Researcher: The target is a MobA-like NTP transferase domain-containing protein from Alphaproteobacteria: MRTEHIAAVLLAAGTSSRFGEEDKLMATLRGKPMAAHVLETVASMAFAELVAVTRPIDDAPVLHRKLDRRGYSIIVNDRPQDGMSGSIVRAVRHVLPNRDVRGILICLADMPDVPQTHYNHICLAAEDIRSVVASTDGFSSSPPAFIGRKHFPELLALRGDQGARALLSHGLQIEAPAGILRDIDTPDDLATAG

The starting nanobody, numbered sequentially along its chain, is: EVQLVESGGGVVQPGRSLRLSCAASGFSISLYVMHWVRQAPGKGLEWIGYIVNPRLINYNPSLKSLVTISRDDSTNTLYLQMNSLRAEDTAIYYCAKSQYVSPGGNNNGFIDYWGKGTLVTVSS

Modelled complex:
Amino acid sequence: MRTEHIAAVLLAAGTSSRFGEEDKLMATLRGKPMAAHVLETVASMAFAELVAVTRPIDDAPVLHRKLDRRGYSIIVNDRPQDGMSGSIVRAVRHVLPNRDVRGILICLADMPDVPQTHYNHICLAAEDIRSVVASTDGFSSSPPAFIGRKHFPELLALRGDQGARALLSHGLQIEAPAGILRDIDTPDDLATAG
Amino acid sequence: EVQLVESGGGVVQPGRSLRLSCAASGFSISLYVMHWVRQAPGKGLEWIGYIVNPRLINYNPSLKSLVTISRDDSTNTLYLQMNSLRAEDTAIYYCAKSQYVSPGGNNNGFIDYWGKGTLVTVSS
């Protein structure tokens, strides 16, 4: 599916007790903030819409400025205890009135090693509005993931992360090169990545 | 019920071309990864290639110049075109379905359903 029919959804509202939330996404990785790797790559790919789900601006002021400069529509998830599914529901509600959007690409701000070629591969594998295409390490399904518009009612009904994980596990599974799906959760993970 | 039925095999002379077909039923081939795999006499399985959709097709590098995979979604049929056939291309040819693909790796271990195969014999 061409990216002009896809809304990119950057999930950046998660909490990390092992890092401090703002410090994680703003921590320097290879000369720039961790989140900048993902948000800049995704912004360059000519999506129909760029959507970011973030914590309130008082909690993440630098991230809000970077996203705004790249043309993201910023949606606040002020209930981080609602998890990834709460962020997805908010993003889908935002995208739903846009009739040019045939599906969403879910991207995680803490996966800085995913190259543009892998994002493109997920999008290319999406046939139409029925498609679900997930990344895999050979063991589990994860973002980056495409979810076609036909599944938006199911996404709006999500409660907890198991529902989102189940939807991804039933889609096409595109294996990524080793290590590129690693999320950065600890200072040791950041040191290893850098 | 998922079924995969290969056809178009038989005896062919070296240097000729052959097109194999795989009629799928019980699912839409446009929603899954479709594969061609072959097994020569006395040898293991050799992956030929896969198709996710017309924009995403990948081949075994050693066979890439000799084969073309295509599909017709309106007939739910997968195709394998083989050119310049050699005696070493004698094999049972299987179509297969998976939900999973490894773009840089061996996909044989991830196949959900196999067809029964069609024998191709390349002989004078």
């Amino acid at each position: 599916m061409r990216t002009e029919h896809i809304a990119a959804v950057l999930l950046a509202a998660g909490t990390s007790s092992r890092f401090g939330e703002e410090d994680k996404l703003m921590a320097t990785l290879r000369g720039k903030p961790m989140a900048a790797h993902v948000l800049e790559t995704v912004a360059s790919m000519a999506f129909a819409e760029l959507v970011a789900v973030t914590r309130p601006i008082d909690d993440a002021p630098v991230l809000h400025r970077k996203l705004d400069r790249r043309g993201y529509s910023i949606i606040v998830n002020d209930r981080p205890q609602d998890g990834m599914s709460g962020s997805i529901v908010r993003a889908v509600r935002h995208v739903l009135p846009n009739r040019d959007v045939r599906g969403i690409l879910i991207c995680l701000a803490d996966m800085p090693d995913v190259p543009q070629t892998h994002y493109n591969h997920i999008c290319l594998a999406a046939e139409d509005i029925r498609s679900v295409v997930a990344s895999t390490d050979g063991f589990s399904s994860s973002p980056p993931a495409f979810i076609g518009r036909k599944h938006f009612p199911e996404l709006l009904a999500l409660r907890g992360d198991q529902g989102a994980r189940a939807l991804l596990s039933h889609g096409l599974q595109i294996e990524a090169p080793a290590g590129i799906l690693r999320d950065i959760d600890t200072p040791d993970d950041l040191a290893t990545a850098g | 019920e998922v079924q995969l039925v290969e056809s178009g095999g038989g005896v062919v002379q070296p240097g000729r071309s052959l097109r194999l077909s795989c009629a799928a039923s019980g699912f839409s081939i446009s929603l899954y990864v479709m594969h061609w795999v072959r097994q020569a006499p006395g040898k293991g399985l050799e992956w030929i290639g896969y198709i996710v959709n017309p924009r995403l097709i990948n081949y075994n590098p050693s066979l890439k110049s000799l084969v073309t995979i295509s599909r017709d979604d309106s007939t739910n049929t997968l195709y394998l075109q083989m050119n310049s056939l050699r005696a070493e291309d004698t094999a049972i040819y299987y179509c297969a379905k998976s939900q999973y693909v490894s773009p840089g790796g061996n996909n044989n271990g991830f196949i959900d359903y196999w067809g029964k195969g069609t024998l191709v014999t390349v002989s004078s």

Modeller: Every structure here, and every gain or loss in binding, is a computed prediction that no measurement has confirmed.

Researcher: What does L56H do? The binder's L56, in CDR2, rests against A125 on a target helix.

Modeller: The mutant ranks about level with the start, which remains the parent. H56 touches target L124 as well as A125, and binder N53 gains contacts nearby, but binder Y100 loses its hold on target G138 and E175. These shifts may cancel out.

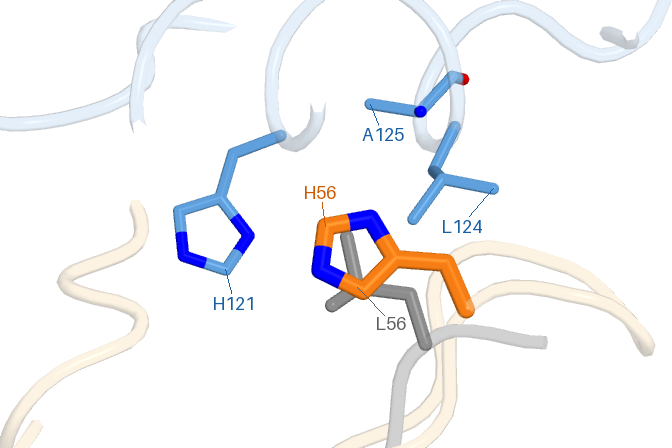
L56H, with the old side chain gray, the new one orange, and target H121, L124 and A125 blue. The close-ups each come from a single predicted structure, whose polar contacts are dashed; the text counts only contacts that most of the models share.

Researcher: And Q99N in CDR3? The glutamine hydrogen-bonds to the backbone of target S169, H170 and G171, while its own backbone pairs with Q173.

Modeller: It ranks better and becomes the parent. N99 keeps the pairing with Q173 and now lies against target L172. The amide, one carbon shorter, probably fits more comfortably beside this strand.

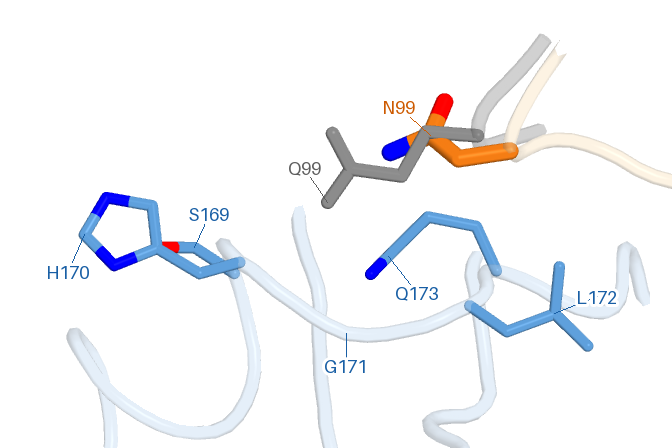
Q99N beside target S169 through Q173.

Researcher: With N99 against target L172 and paired with Q173, what about N99D?

Modeller: That ranks far worse, and no reliable binding pose emerges. Aspartate is nearly the same size, so the likely trouble is putting a charge that cannot donate hydrogen bonds near the target's backbone carbonyls.

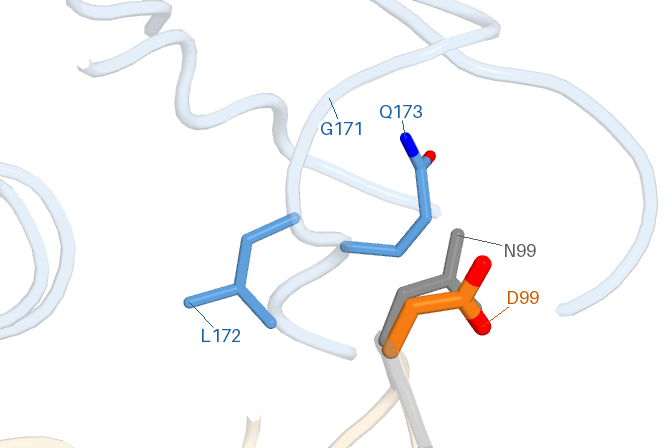
N99D with target G171, L172 and Q173.

Researcher: S102 in CDR3 touches target E175 and hydrogen-bonds to it. How does S102E fare?

Modeller: The ranking hardly moves, so serine stays. E102 still touches E175, despite their like charges, and binder L56 picks up target L124. The serine's hydrogen bond appears dispensable.

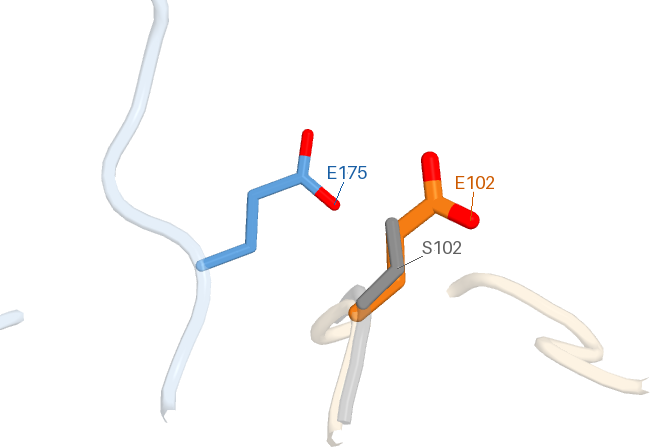
S102E next to target E175.

Researcher: Its neighbour P103 sits against target H121 and E175. What happens with P103S?

Modeller: It ranks about the same, and the parent keeps proline. S103 gives up H121 but hydrogen-bonds to E175 through both backbone and side chain, which may make up for the lost packing.

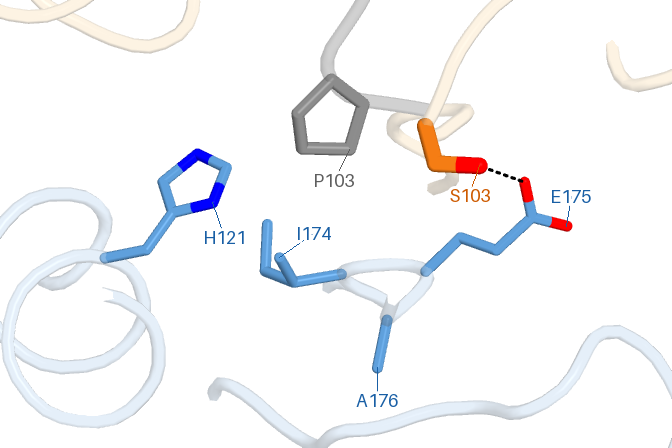
P103S among target H121, I174, E175 and A176.

Researcher: What about N53D+Y100F? N53 in CDR2 hydrogen-bonds to the backbone of target L124. Y100 in CDR3 lies across target T136, G138, Q173 and E175, with a hydrogen bond to E175.

Modeller: This pair ranks far worse and cannot be placed on the target with confidence. D53 would lose a donor and bring negative charge near target E127, while F100 lacks the hydroxyl. Either change could be responsible.

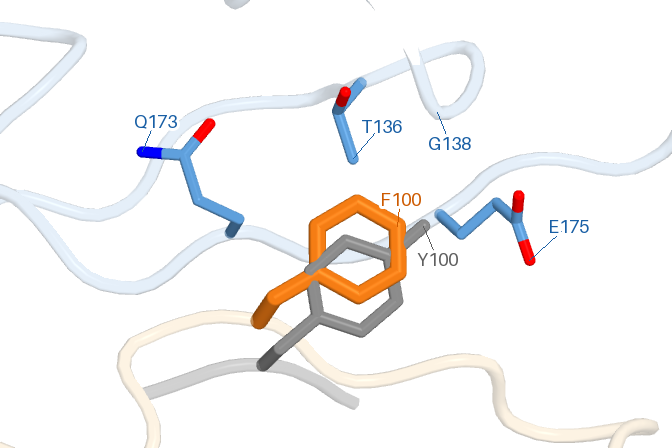
Y100F with target T136, G138, Q173 and E175.

Researcher: Take S28I+V101K. S28 in CDR1 only grazes target R130. V101 in CDR3 pairs its backbone with target Q173 and E175 and leans on I174.

Modeller: The mutant ranks far worse, with no dependable pose. I suspect the long, charged lysine suits the hydrophobic spot at I174 poorly and upsets the strand pairing, though its effect cannot be separated from that of S28I.

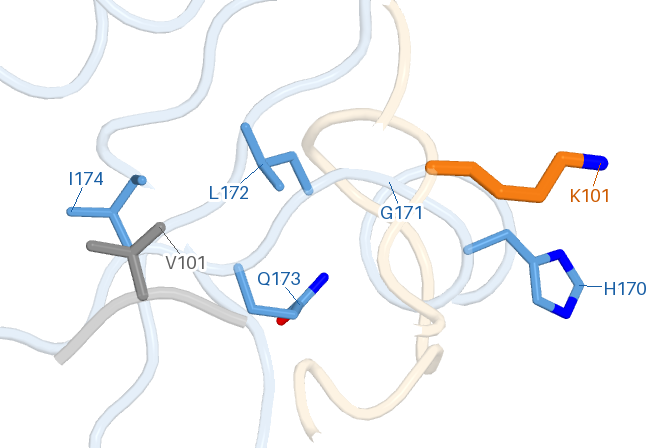
V101K laid onto the parent's pose, with target H170 through I174.

Researcher: How about S30L+Y100W? S30 in CDR1 touches target E127 and hydrogen-bonds to R130, and Y100 has the contacts just described.

Modeller: It ranks worse than the parent. L30 only brushes E127 and R130, and W100 keeps target T136, G138 and Q173 but loses E175. Each change removes a hydrogen bond, so both may contribute.

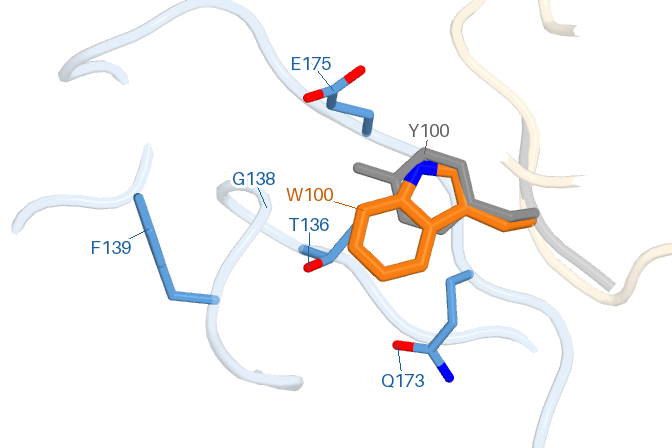
Y100W with target T136, G138, F139, Q173 and E175.

Researcher: V33 in CDR1 makes only light contact with target L172. What does V33D do?

Modeller: It ranks far worse, leaving the pose uncertain. Even a residue with little direct contact can be shielded from water in the complex, and an aspartate beside that leucine would probably be costly to bury.

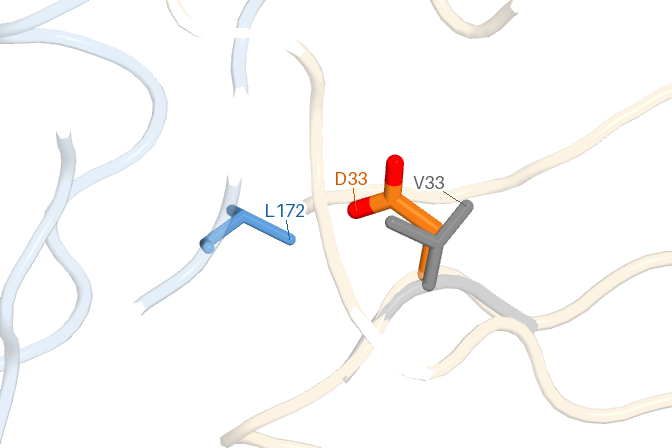
V33D laid onto the parent's pose, near target L172.

Researcher: Back at binder L56, which rests on target A125, what about L56Y?

Modeller: This one ranks better and is carried forward. Y56 covers target L124 and A125 and hydrogen-bonds to H121. Elsewhere, binder P103 gains target I174 and binder R55 loses L124. Histidine also reaches L124, so tyrosine's advantage may lie in its larger ring and its bond to H121.

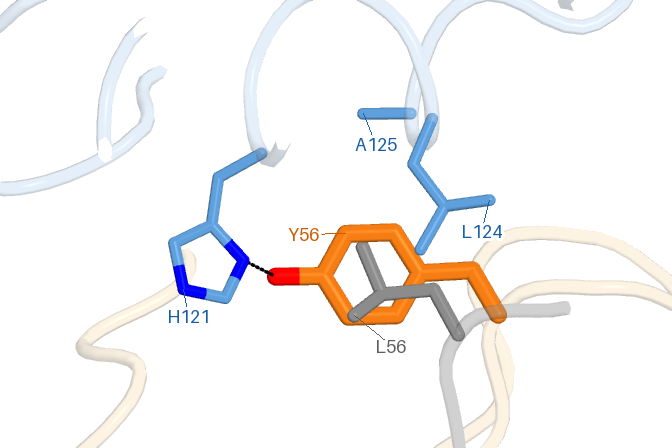
L56Y with target H121, L124 and A125.

Researcher: Neither N58 in CDR2 nor N108 in CDR3 touches the target consistently. How does N58L+N108L fare?

Modeller: The pair ranks better, so both leucines join the parent. Neither makes a lasting target contact, while binder Y100 loses its packing against target Q173, and binder S102 its packing against E175. The contacts don't explain the gain.

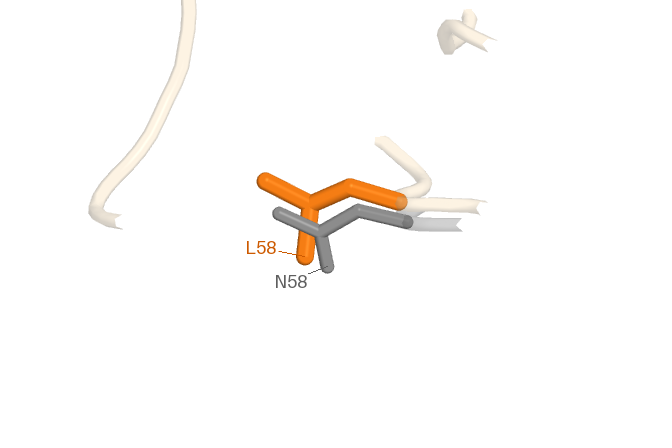
N58L, with no target residue near enough to draw.

Researcher: What about N53K+F110L? Binder N53 bonds to the backbone of target L124, and F110 in CDR3 just skims target G138.

Modeller: That ranks far worse. K53 forms a salt bridge with target E127 in place of the backbone bond, and L110 has no stable contact. The bridge may be a poor substitute, or the phenylalanine may support CDR3's shape.

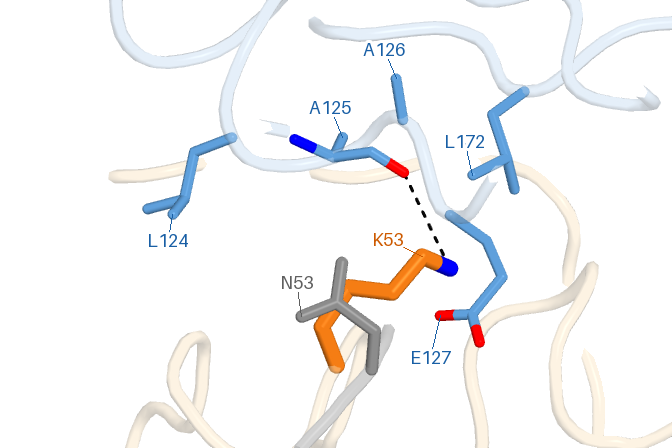
N53K with target L124 through E127, and L172.

Researcher: Binder Y100 now lies on target T136, G138 and E175, still hydrogen-bonded to E175. What does Y100I do?

Modeller: It ranks about even with the parent, which keeps tyrosine. I100 touches target Q173 instead, and binder F110 gains E175, perhaps compensating. Binder S30 and L31 lose contacts with target R130, and N99 loses a hydrogen bond to the backbone of target G171. An aromatic ring at 100 seems optional.

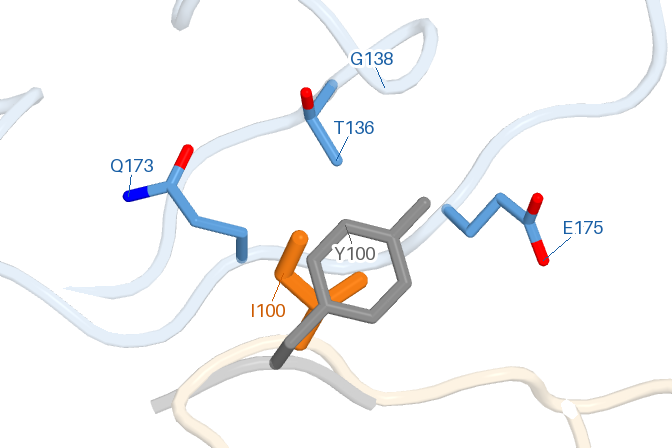
Y100I with target T136, G138, Q173 and E175.

Researcher: And V33Y, where the binder's valine only just reaches target L172?

Modeller: The mutant ranks worse. Y33 presses on target L172 and Q173 and bonds to the Q173 backbone, and CDR3 gains some packing. However, binder S30 and L31 lose their contacts with target R130, and Y100 its bond to E175. The bulky ring may push the binder out of its preferred position.

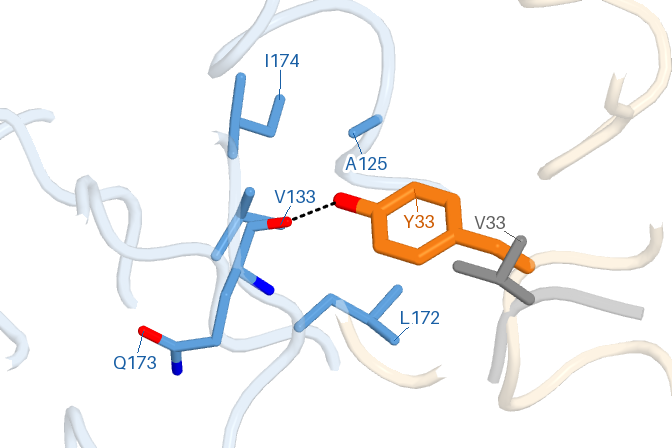
V33Y with target A125, V133, L172, Q173 and I174.

Researcher: Binder P103 now touches target H121, I174 and E175. What about P103A?

Modeller: Alanine ranks worse. It makes only a backbone hydrogen bond to E175, and binder Y56 loses its bond to H121, although Y100 regains target Q173. Alanine probably sacrifices proline's packing without the side-chain bond that serine offers in the earlier parent.

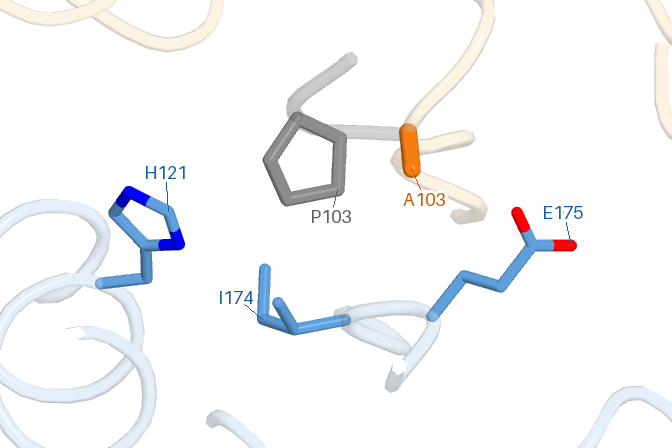
P103A with target H121, I174 and E175.

Researcher: L31 in CDR1 leans on target R130. How does L31S do?

Modeller: Its rank is essentially unchanged, and leucine stays. S31 merely grazes target L172, and binder S30 loses its bond to R130, which suggests that this arginine contributes little.

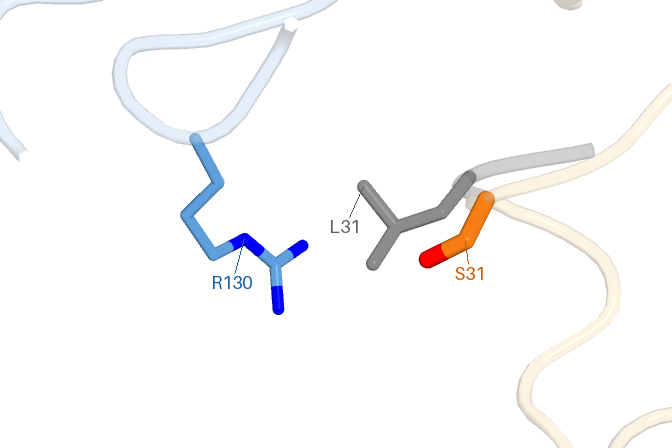
L31S near target R130.

Researcher: What about N53D+Y56K? Binder N53 bonds to the backbone of target L124, while Y56 covers H121, L124 and A125 and bonds to H121.

Modeller: Together they rank far worse, with no trustworthy pose. Both changes plausibly loosen CDR2's hold on the helix. Both mutants containing N53D fare badly, but neither isolates it.

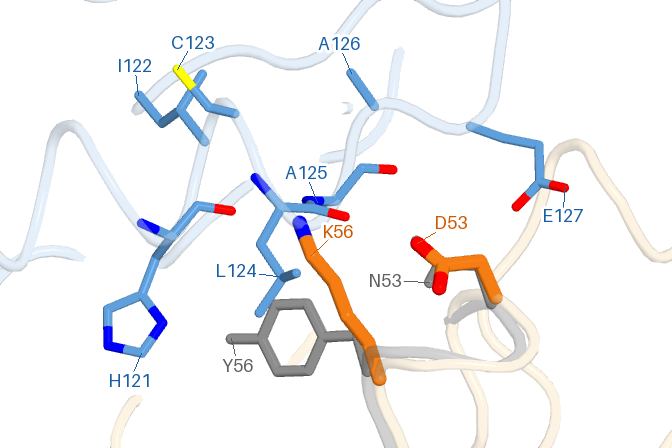
N53D+Y56K laid onto the parent's pose, with target H121 through E127.

Researcher: And Y32I+G104D? Y32 in CDR1 lightly brushes target L172, and G104 in CDR3 has no regular target contact.

Modeller: The mutant ranks better and becomes the parent. I32 still only brushes L172, and D104 finds no steady partner on the target. The contacts reveal neither the reason nor which change matters.

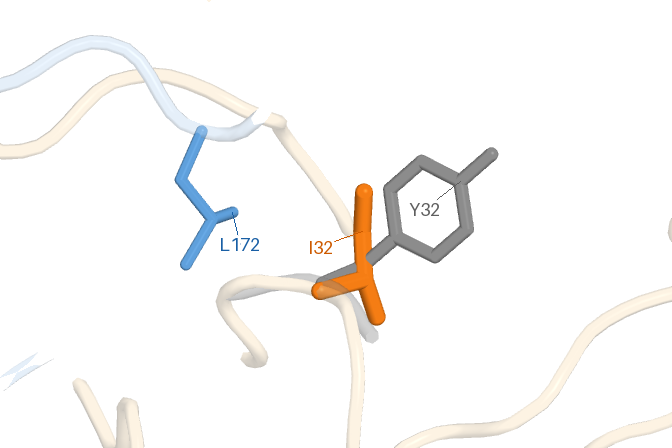
Y32I near target L172.

Researcher: Which design is best overall?

Modeller: The one carrying Y32I+L56Y+N58L+Q99N+G104D+N108L. It ranks far better than the start, and its interface is predicted with confidence: EVQLVESGGGVVQPGRSLRLSCAASGFSISLIVMHWVRQAPGKGLEWIGYIVNPRYILYNPSLKSLVTISRDDSTNTLYLQMNSLRAEDTAIYYCAKSNYVSPDGNNLGFIDYWGKGTLVTVSS

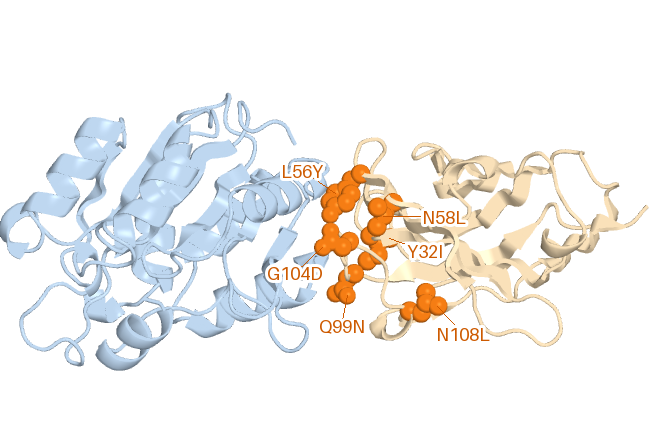
The final complex, with the target pale blue, the binder pale orange, and side chains that differ from the start as orange spheres.

Researcher: So what does this target want from a binder?

Modeller: The predictions favor holding it in two places. Along the target's L172 to E175 strand, CDR3 pairs backbone to backbone through positions 99 and 101. They favor a short, neutral amide at 99, with valine retained at 101 against target I174, and proline or a hydrogen-bonding serine at 103. On the target's H121 to A125 helix, they favor tyrosine at binder position 56, which both packs and hydrogen-bonds, alongside V52 against A125 and the N53 amide on the L124 backbone. Framework R71 adds a salt bridge to target E127, though no mutant probes it.

Binder positions 31, 100 and 102 are more forgiving, accepting serine, isoleucine and glutamate respectively, whereas 33 does best as a small hydrophobic valine. N58L+N108L and Y32I+G104D are favored as pairs, without a clear structural reason. The predictions argue against aspartate at 33 or 99, tyrosine at 33 and alanine at 103. Charges at 53, lysine at 56 or 101, and S30L+Y100W also look unfavorable, but that evidence comes only from paired changes.